# A minibinder on the sheet edge of a BMT5-like domain

The surface this binder covers has two parts: the exposed edge of a β-sheet, and a largely hydrophobic patch beside it. The target is the 25S rRNA (uridine-N(3))-methyltransferase BMT5-like domain-containing protein from Phaseoleae, possibly a single domain of it. The binder has 63 residues.

Target sequence: MGEKRITLYRSSDEILLVGEGDFSFSLCLARAFGTAKNMVATSLDSRASLRNKYGSALGNLTELEALGCTIVHRVDVHTMLERPHLIDRHFDYIIFNFPHAGFIARESDDYQIQLHKDLVSGFLYNAKYMLNKGGEIHITHKTTHPFSKWNIKKLAKRQG

Starting binder: MYVAETENFILIIRSRDDTTYDPEERLLAFAFAMLAILFSGRGDDDDDDDIEEVLELIREALR

Structure prediction before any mutation:
């Protein structure tokens, strides 16, 4: 029963994946590990909404569940600490790849950018209380226009 | 706080404790995450450029 590893992530780590789209990254980790029993993967979207938004999501979710992943739908970063599968849980890694608040306006619109910034700030605020000792929060983001306008380094600094 | 940045992408890591990071290992985790996303849900014309961006990220980490 050897531990499996992909880069720094290990199958024995408790891992929370926040704001997954089609759940492809979660599935990639789970396949590399051969198990997802220590993984919790979340989305703001309902399962029905995912079917409409992503052609591959339901298949990915089926395989993730078969590998033992806990899937939690309709998770809002601002209230995620209170969710039944997340309350009193702590993680070694909390991963939010390419945060996106959903569209109200165009990506370059100041109001839309503020919605994205609020999402990232809320995520960082809550996720810090969900880490095990030595745990880390990982965020990936684009730096091209207009994503550079999010000033995401500054947001992360303020929450620390 | 650890930050790795390329032309098009950024990784931010916030640690709970004041721990020393291995920046090369973190950069490789970032490159892996991007490859996984690019190959699992996409099949458009820009994938080659995104793949090259990730390969450059790996080269930088190994310098």
């Amino acid at each position: 029963m050897g531990e499996k590893r992909i880069t720094l992530y290990r199958s024995s780590d408790e891992i929370l994946l926040v704001g997954e789209g089609d759940f492809s990254f979660s599935l990639c980790l789970a396949r590399a590990f051969g198990t997802a029993k220590n993984m919790v993967a979340t989305s703001l979207d309902s399962r029905a909404s995912l079917r409409n938004k992503y052609g591959s999501a339901l298949g990915n979710l089926t395989e993730l569940e078969a590998l033992g992943c806990t899937i939690v739908h309709r998770v809002d970063v601002h209230t995620m600490l209170e969710r039944p599968h997340l309350i009193d849980r702590h993680f070694d890694y909390i991963i939010f790849n390419f945060p996106h608040a959903g569209f109200i306006a165009r990506e370059s619109d100041d109001y839309q950018i503020q919605l994205h910034k609020d999402l990232v700030s809320g995520f960082l605020y809550n996720a810090k209380y969900m880490l095990n000792k030595g745990g880390e929060i990982h965020i990936t983001h684009k730096t091209t226009h207009p994503f550079s306008k999010w000033n995401i380094k500054k947001l992360a600094k303020r929450q620390g | 706080m650890y930050v790795a940045e390329t032309e098009n992408f950024i990784l931010i890591i916030r640690s709970r404790d004041d721990t020393t990071y291995d920046p090369e290992e973190r950069l490789l985790a970032f490159a892996f995450a991007m490859l996984a996303i690019l190959f699992s849900g996409r099949g458009d014309d820009d994938d080659d450029d995104d793949i090259e961006e990730v390969l450059e990220l790996i080269r930088e980490a190994l310098r």

The binder's second strand pairs with the target's edge through backbone hydrogen bonds to I137, I139 and H141, extended by loop contacts at target G135 and T143. The binder's first helix lies across target L8, F25 and C28.

All structures and binding effects here are computed estimates, untested by experiment. Each candidate is compared with the parent sequence, the best design up to that point.

## The helix face

Would A29S be considered an affinity-maturing mutation?

Result: No, predicted affinity stays about flat. Alanine rests against target L8. Serine keeps that contact, touches target Y9 and hydrogen-bonds to target T7. The new bond may only repay the cost of taking a hydroxyl out of water. The parent sequence keeps A29.

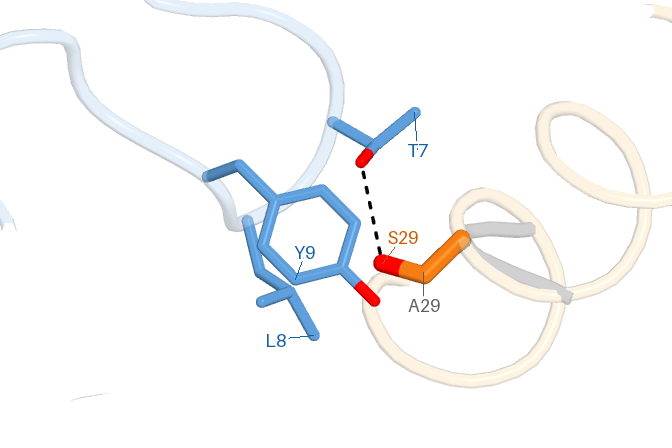
A29S beside target T7, L8 and Y9, with the old side chain in gray, the new one in orange and target residues in blue. Dashes in these pictures mark polar contacts in a single prediction; the text counts only contacts that most of the models share.

How would you characterise the effect of A36R on binding?

Result: Favourable, as predicted binding improves. Alanine touches target F25 and C28, whereas arginine finds no lasting partner in this model. Elsewhere, binder T6 gains a backbone hydrogen bond to target T143 and binder R26 bonds to target Y93, although binder E25 loses its salt bridge with target R5. The benefit may therefore be indirect, arising from how the binder settles. A36R is carried forward.

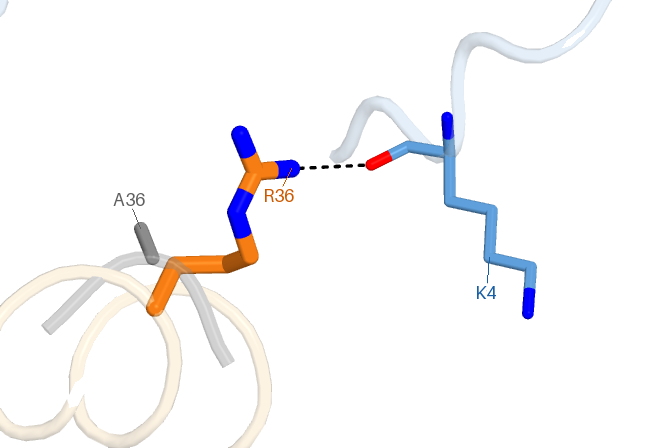
A36R near target K4, with the old binder laid onto the new pose.

What is your verdict on F30V: a help, a hindrance or neither?

Result: A help, by prediction. Phenylalanine lies against target H138 and I139; valine keeps H138 and reaches target L8. Binder L38 also meets target F25, while some other contacts lapse. A smaller hydrophobic group plausibly lets the helix seat more comfortably against the sheet. F30V joins A36R in the parent sequence.

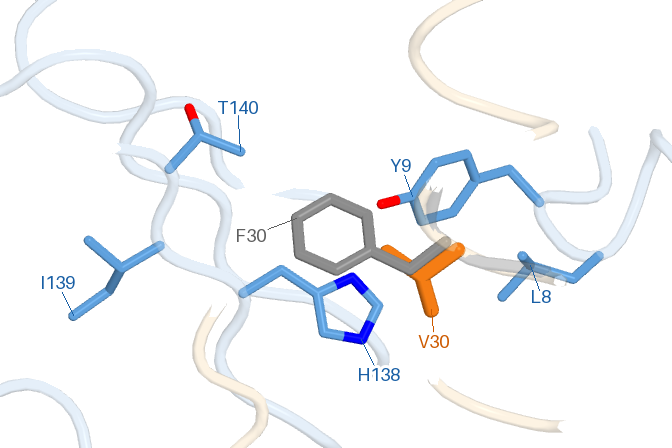
F30V among target L8, Y9, H138, I139 and T140.

How is binding affected by A29G?

Result: Very negatively, in the model. Alanine now only grazes target L8. Glycine makes a backbone hydrogen bond to target T7, but binder I37 loses target L29. Glycine's flexibility tends to destabilise helices, which could outweigh the new bond. Alanine stays.

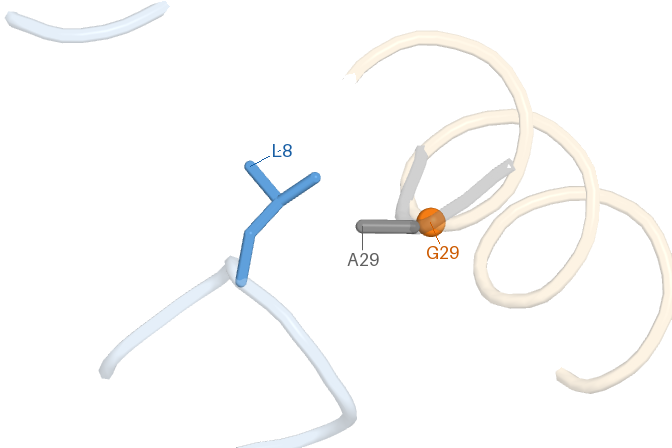
A29G next to target L8.

Would you expect R36Y to help the binder engage the target?

Result: No, it is predicted to hinder engagement severely. In the current parent sequence, arginine lies against target I6. Tyrosine turns to target C28, while binder V30 loses target L8 and binder I37 loses target Y9 and L29. The ring seems to gain its contact at its neighbours' expense. Arginine stays.

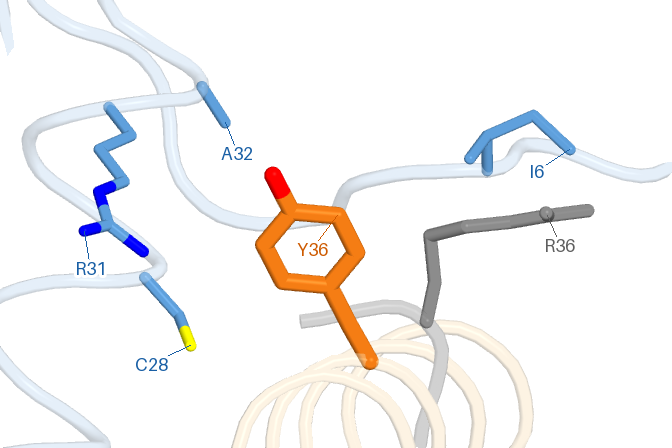
R36Y with target I6, C28, R31 and A32.

Could M34V boost binding?

Result: No, predicted binding stays about level. Methionine spans target F25, H138 and T140; the shorter valine keeps only T140, and binder I37 loses target C28. Methionine's extra reach apparently matters little. M34V is not adopted.

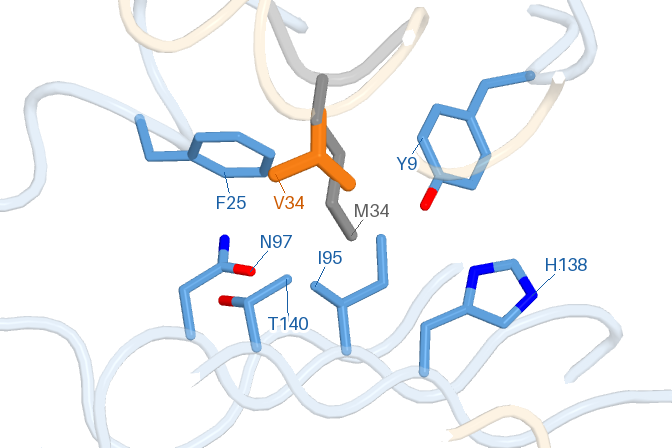
M34V facing target Y9, F25, I95, N97, H138 and T140.

Does A33L count as an affinity-maturing mutation?

Result: No, it sharply erodes predicted affinity. Alanine sits against target Y9, while leucine merely brushes target T140 and the binder shifts position. Binder T6 and R26 lose their hydrogen bonds to target T143 and Y93, and binder V30 leaves target L8. Leucine is probably too bulky for this close approach, and A33 remains.

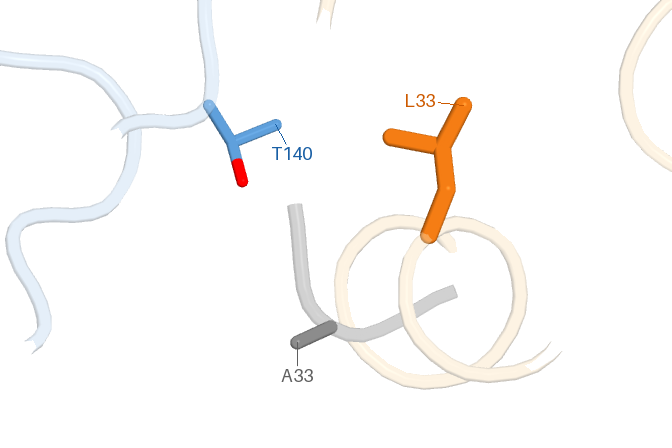
A33L near target T140, with the old binder laid onto the new pose.

How would you describe the effect of A29I?

Result: Strongly unfavourable for predicted binding. Isoleucine meets target L8 more fully than alanine does, yet the hydrogen bonds from binder T6 to target T143 and binder R26 to target Y93 disappear. With serine tolerated earlier and glycine costly, position 29 appears to want a small side chain. Alanine is kept.

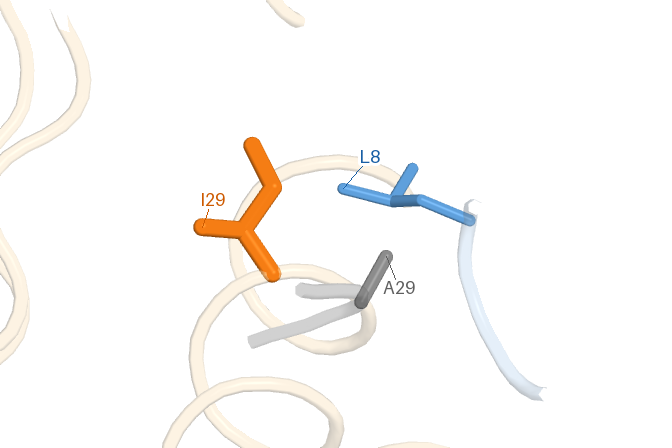
A29I against target L8.

## The paired strand and its surroundings

Is I10Y+R14M a help, a hindrance or neither?

Result: A major hindrance, by prediction. Both positions keep their backbone pairing. Tyrosine retains isoleucine's contacts and adds target K142 and K153. Methionine touches target L124 and A156 but cannot make arginine's hydrogen bond to the A156 backbone. Binder T6 also loses its bond to target T143. Crowding or the missing polar anchor could be responsible, but the mutations are not tested separately. Neither is kept.

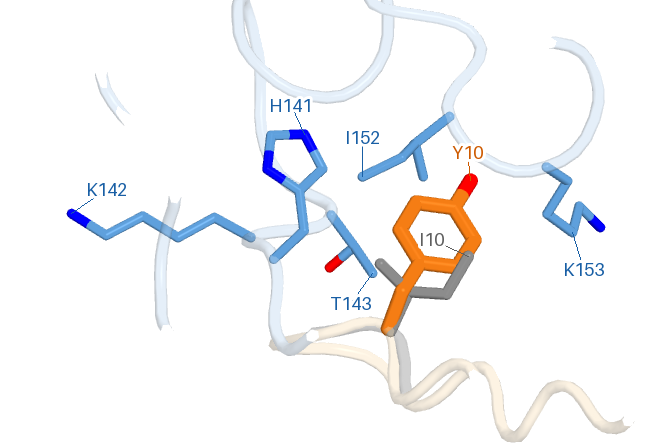
I10Y among target H141, K142, T143, I152 and K153.

What happens to binding with R16E?

Result: It is predicted to suffer greatly. In the loop after the strand, arginine lies along target L131, N132 and K133 and hydrogen-bonds to the L131 backbone. Glutamate keeps the L131 contact and the backbone pairing with target G135, but loses the rest. It is shorter and cannot donate a side-chain hydrogen bond to a carbonyl, which probably explains the loss. R16 stays.

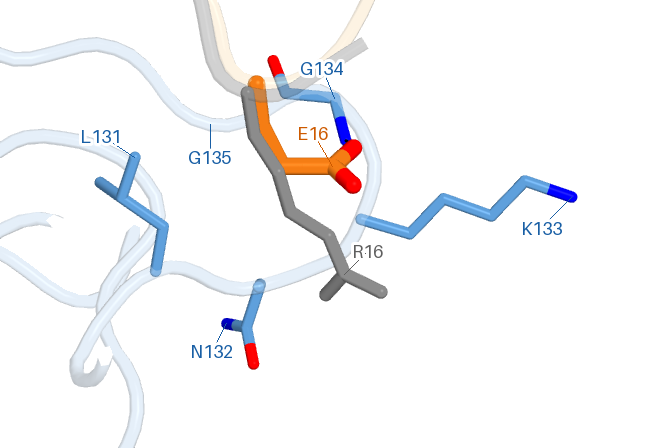
R16E beside the target loop from L131 to G135.

Should L11F+R36S help the binder engage?

Result: No, modelled engagement is much poorer. On the strand, leucine only skims target I139 and T140, while phenylalanine settles against T140. On the helix, serine trades arginine's contact with target I6 for C28, and binder I37 loses target L29. This resembles R36Y, though L11F may share the blame. The pair is dropped.

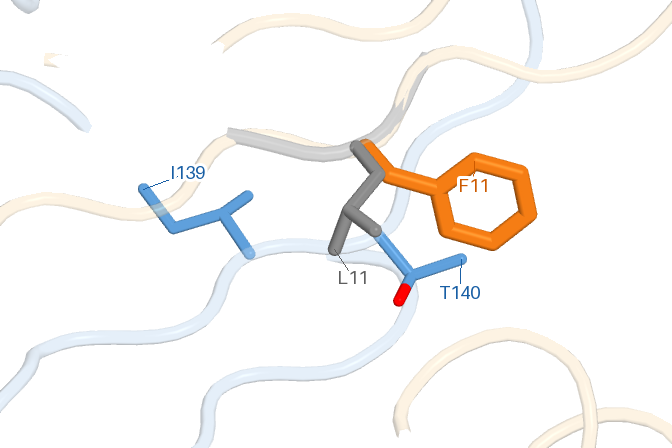
L11F near target I139 and T140.

Could E7P+N8H, in the turn before the strand, strengthen binding?

Result: Yes, it boosts predicted binding. Old and new residues make the same backbone hydrogen bonds to target T143, so the contacts do not explain the gain. Proline may stiffen the turn in a useful shape, but its effect cannot be separated from histidine's. Both join A36R and F30V in the parent sequence.

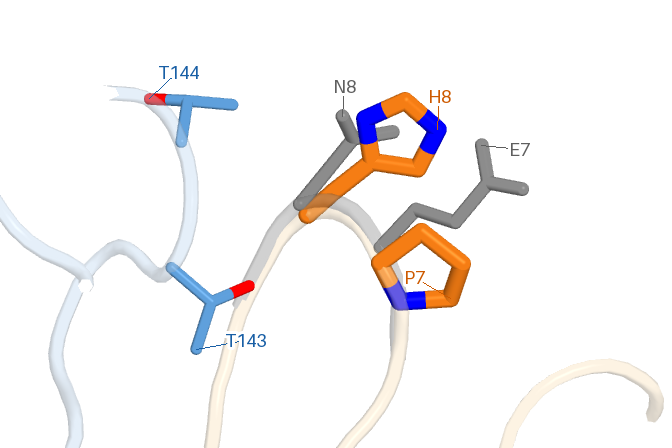
E7P+N8H beside target T143 and T144.

## The helix and its flanking loops

Would S40M mature the affinity?

Result: No, predicted affinity falls steeply. Serine lightly touches target C28, and methionine adds only a glancing contact with target A32. Binder I37 loses target I6 and binder L38 loses target F25, suggesting that the longer side chain unsettles this end of the helix. A salt bridge gained between binder E5 and target K153 does not compensate. S40 stays.

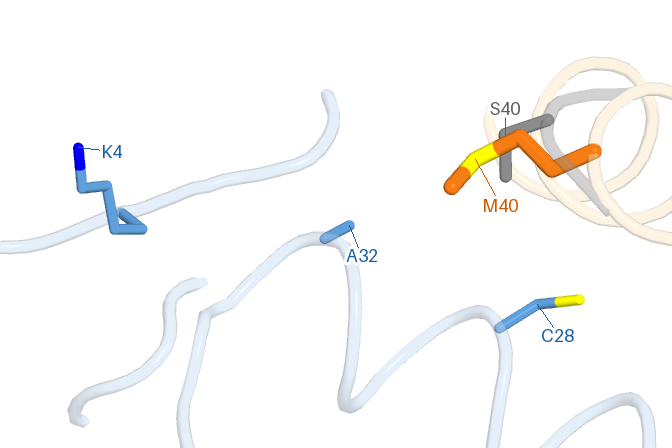
S40M near target K4, C28 and A32.

How would you characterise T20P, in the loop leading to the helix?

Result: Highly unfavourable in the prediction. Neither residue holds a contact with the target, and binder M34 even gains target F25, so the interface offers no clear explanation. Proline may restrict a loop that needs another shape. Threonine is retained.

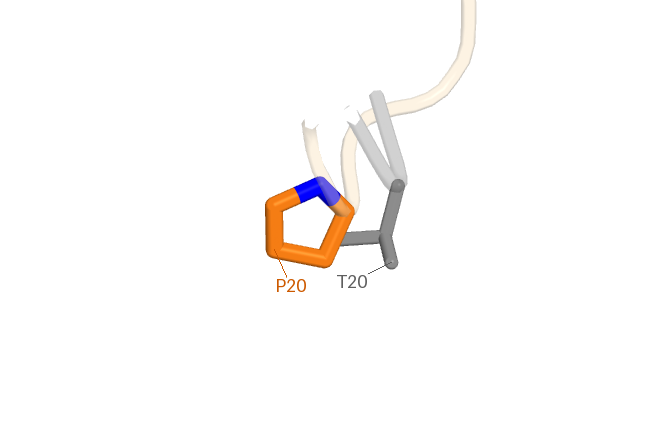
T20P, with no target residue close enough to be drawn.

What is your verdict on A33L+F39H?

Result: A serious hindrance to predicted binding. This time leucine reaches target I6 and F25 as well as Y9, while position 39 has no stable target partner before or after. Again binder R26 loses target Y93, and binder V30 loses target L8, along with H138. Since A33L alone is costly, leucine is the likelier cause, and the effect of F39H remains unknown. Neither is adopted.

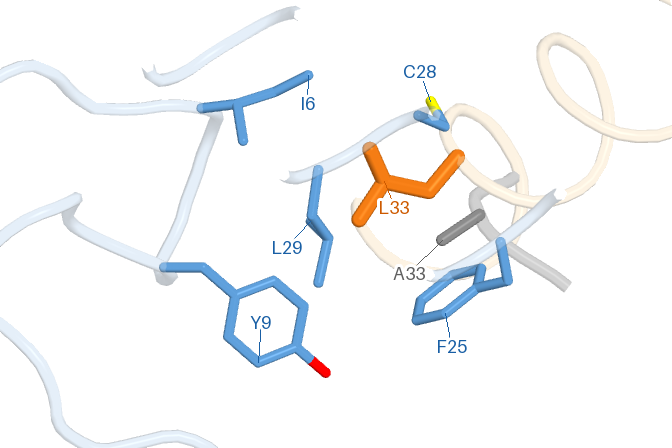
A33L among target I6, Y9, F25, C28 and L29, with the old binder laid onto the new pose.

## The strand ends and outlying positions

How does binding respond to F9Y+D17E?

Result: Very negatively, according to the model. Tyrosine keeps the backbone bond to target T143 and adds contacts with target F98 and K142. Glutamate keeps the bond to the target G134 backbone and adds target K133. These additions do not account for the decline, and neither mutation can be singled out. The parent sequence is unchanged.

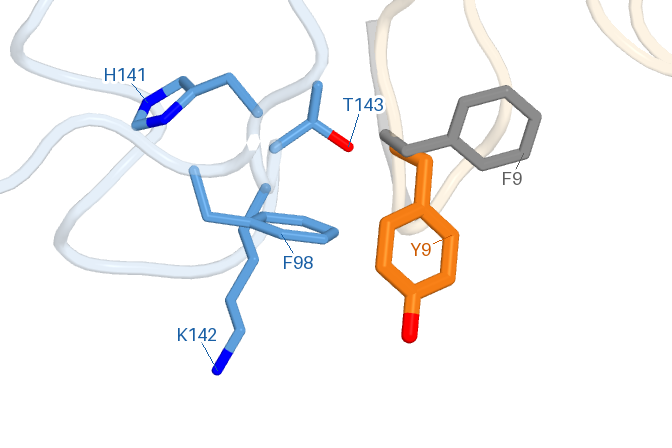
F9Y with target F98, H141, K142 and T143.

Would you expect D45P, in the binder's acidic loop, to aid engagement?

Result: No, it is predicted to hinder it greatly. Neither residue has a settled target contact, so the cause is unclear. Proline removes a charge and constrains the backbone, and either could matter indirectly. D45 stays.

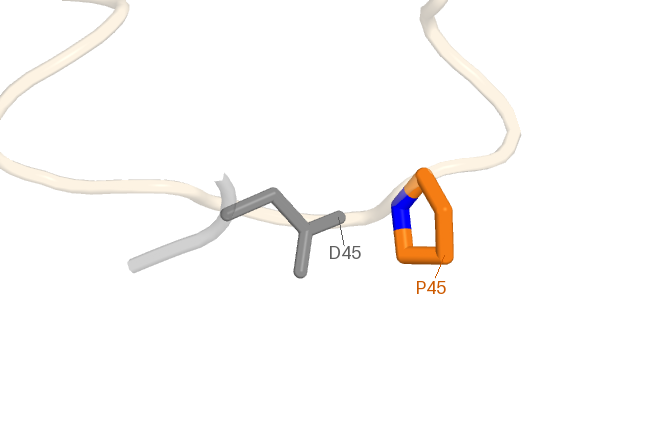
D45P, with the old binder laid onto the new pose and no target residue near enough to be drawn.

Could M1W boost binding?

Result: No, it likely reduces predicted binding substantially. Methionine rests on target A156 and K157. With tryptophan, the model cannot place the binder reliably, so no new contacts can be trusted. A rigid ring might fit this helix surface less well than a flexible chain. M1 is kept.

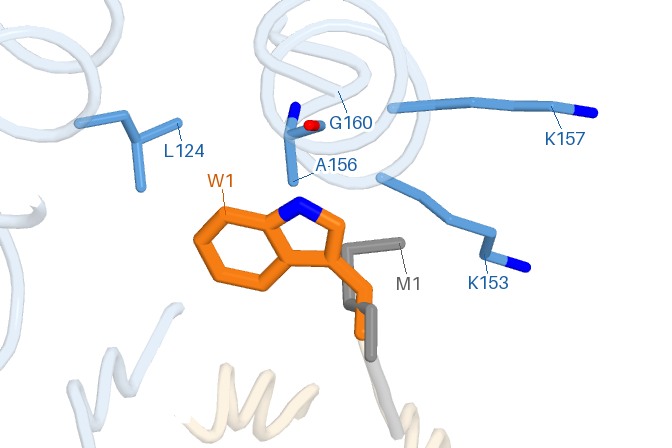
M1W near target L124, K153, A156, K157 and G160.

## The whole interface

The best design carries E7P+N8H+F30V+A36R. It is predicted to bind far better than the starting binder, and its interface is modelled with confidence.

Final binder: MYVAETPHFILIIRSRDDTTYDPEERLLAVAFAMLRILFSGRGDDDDDDDIEEVLELIREALR

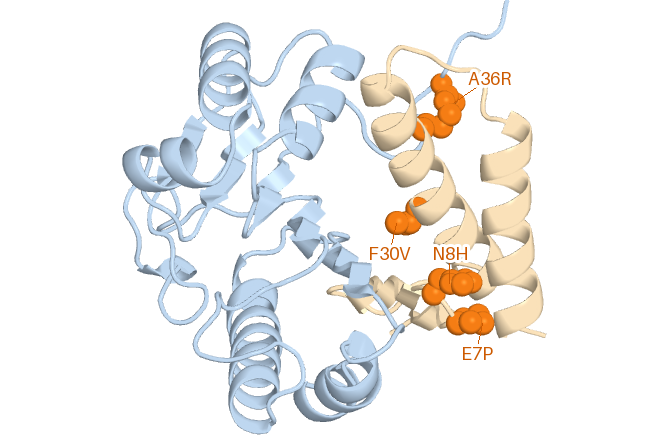
The final complex, with the target in pale blue, the binder in pale orange and the side chains that differ from the start as orange spheres.

What does this target want from a binder? The predictions favor a strand paired along its sheet edge, with hydrophobic binder I10 and I12 against target I152 and the P7–H8 turn holding target T143. They favor long hydrogen-bond donors facing target backbone carbonyls, most clearly binder R16 and possibly R14. Binder R26 ties the helix to target Y93 and E136, and binder M1 covers target A156 and K157.

On the helix, the predictions favor small side chains at binder positions 29, 33 and 40, a compact hydrophobic valine at 30 and arginine at 36, while 34 accepts methionine or valine. This arrangement appears to let binder I37 and L38 settle into the patch around target F25.

The predictions argue against extra bulk on that face, glycine at binder position 29, glutamate at 16, tryptophan at 1 and proline at 20 or 45. Above all, they discourage gaining a local contact by disturbing the contacts around it.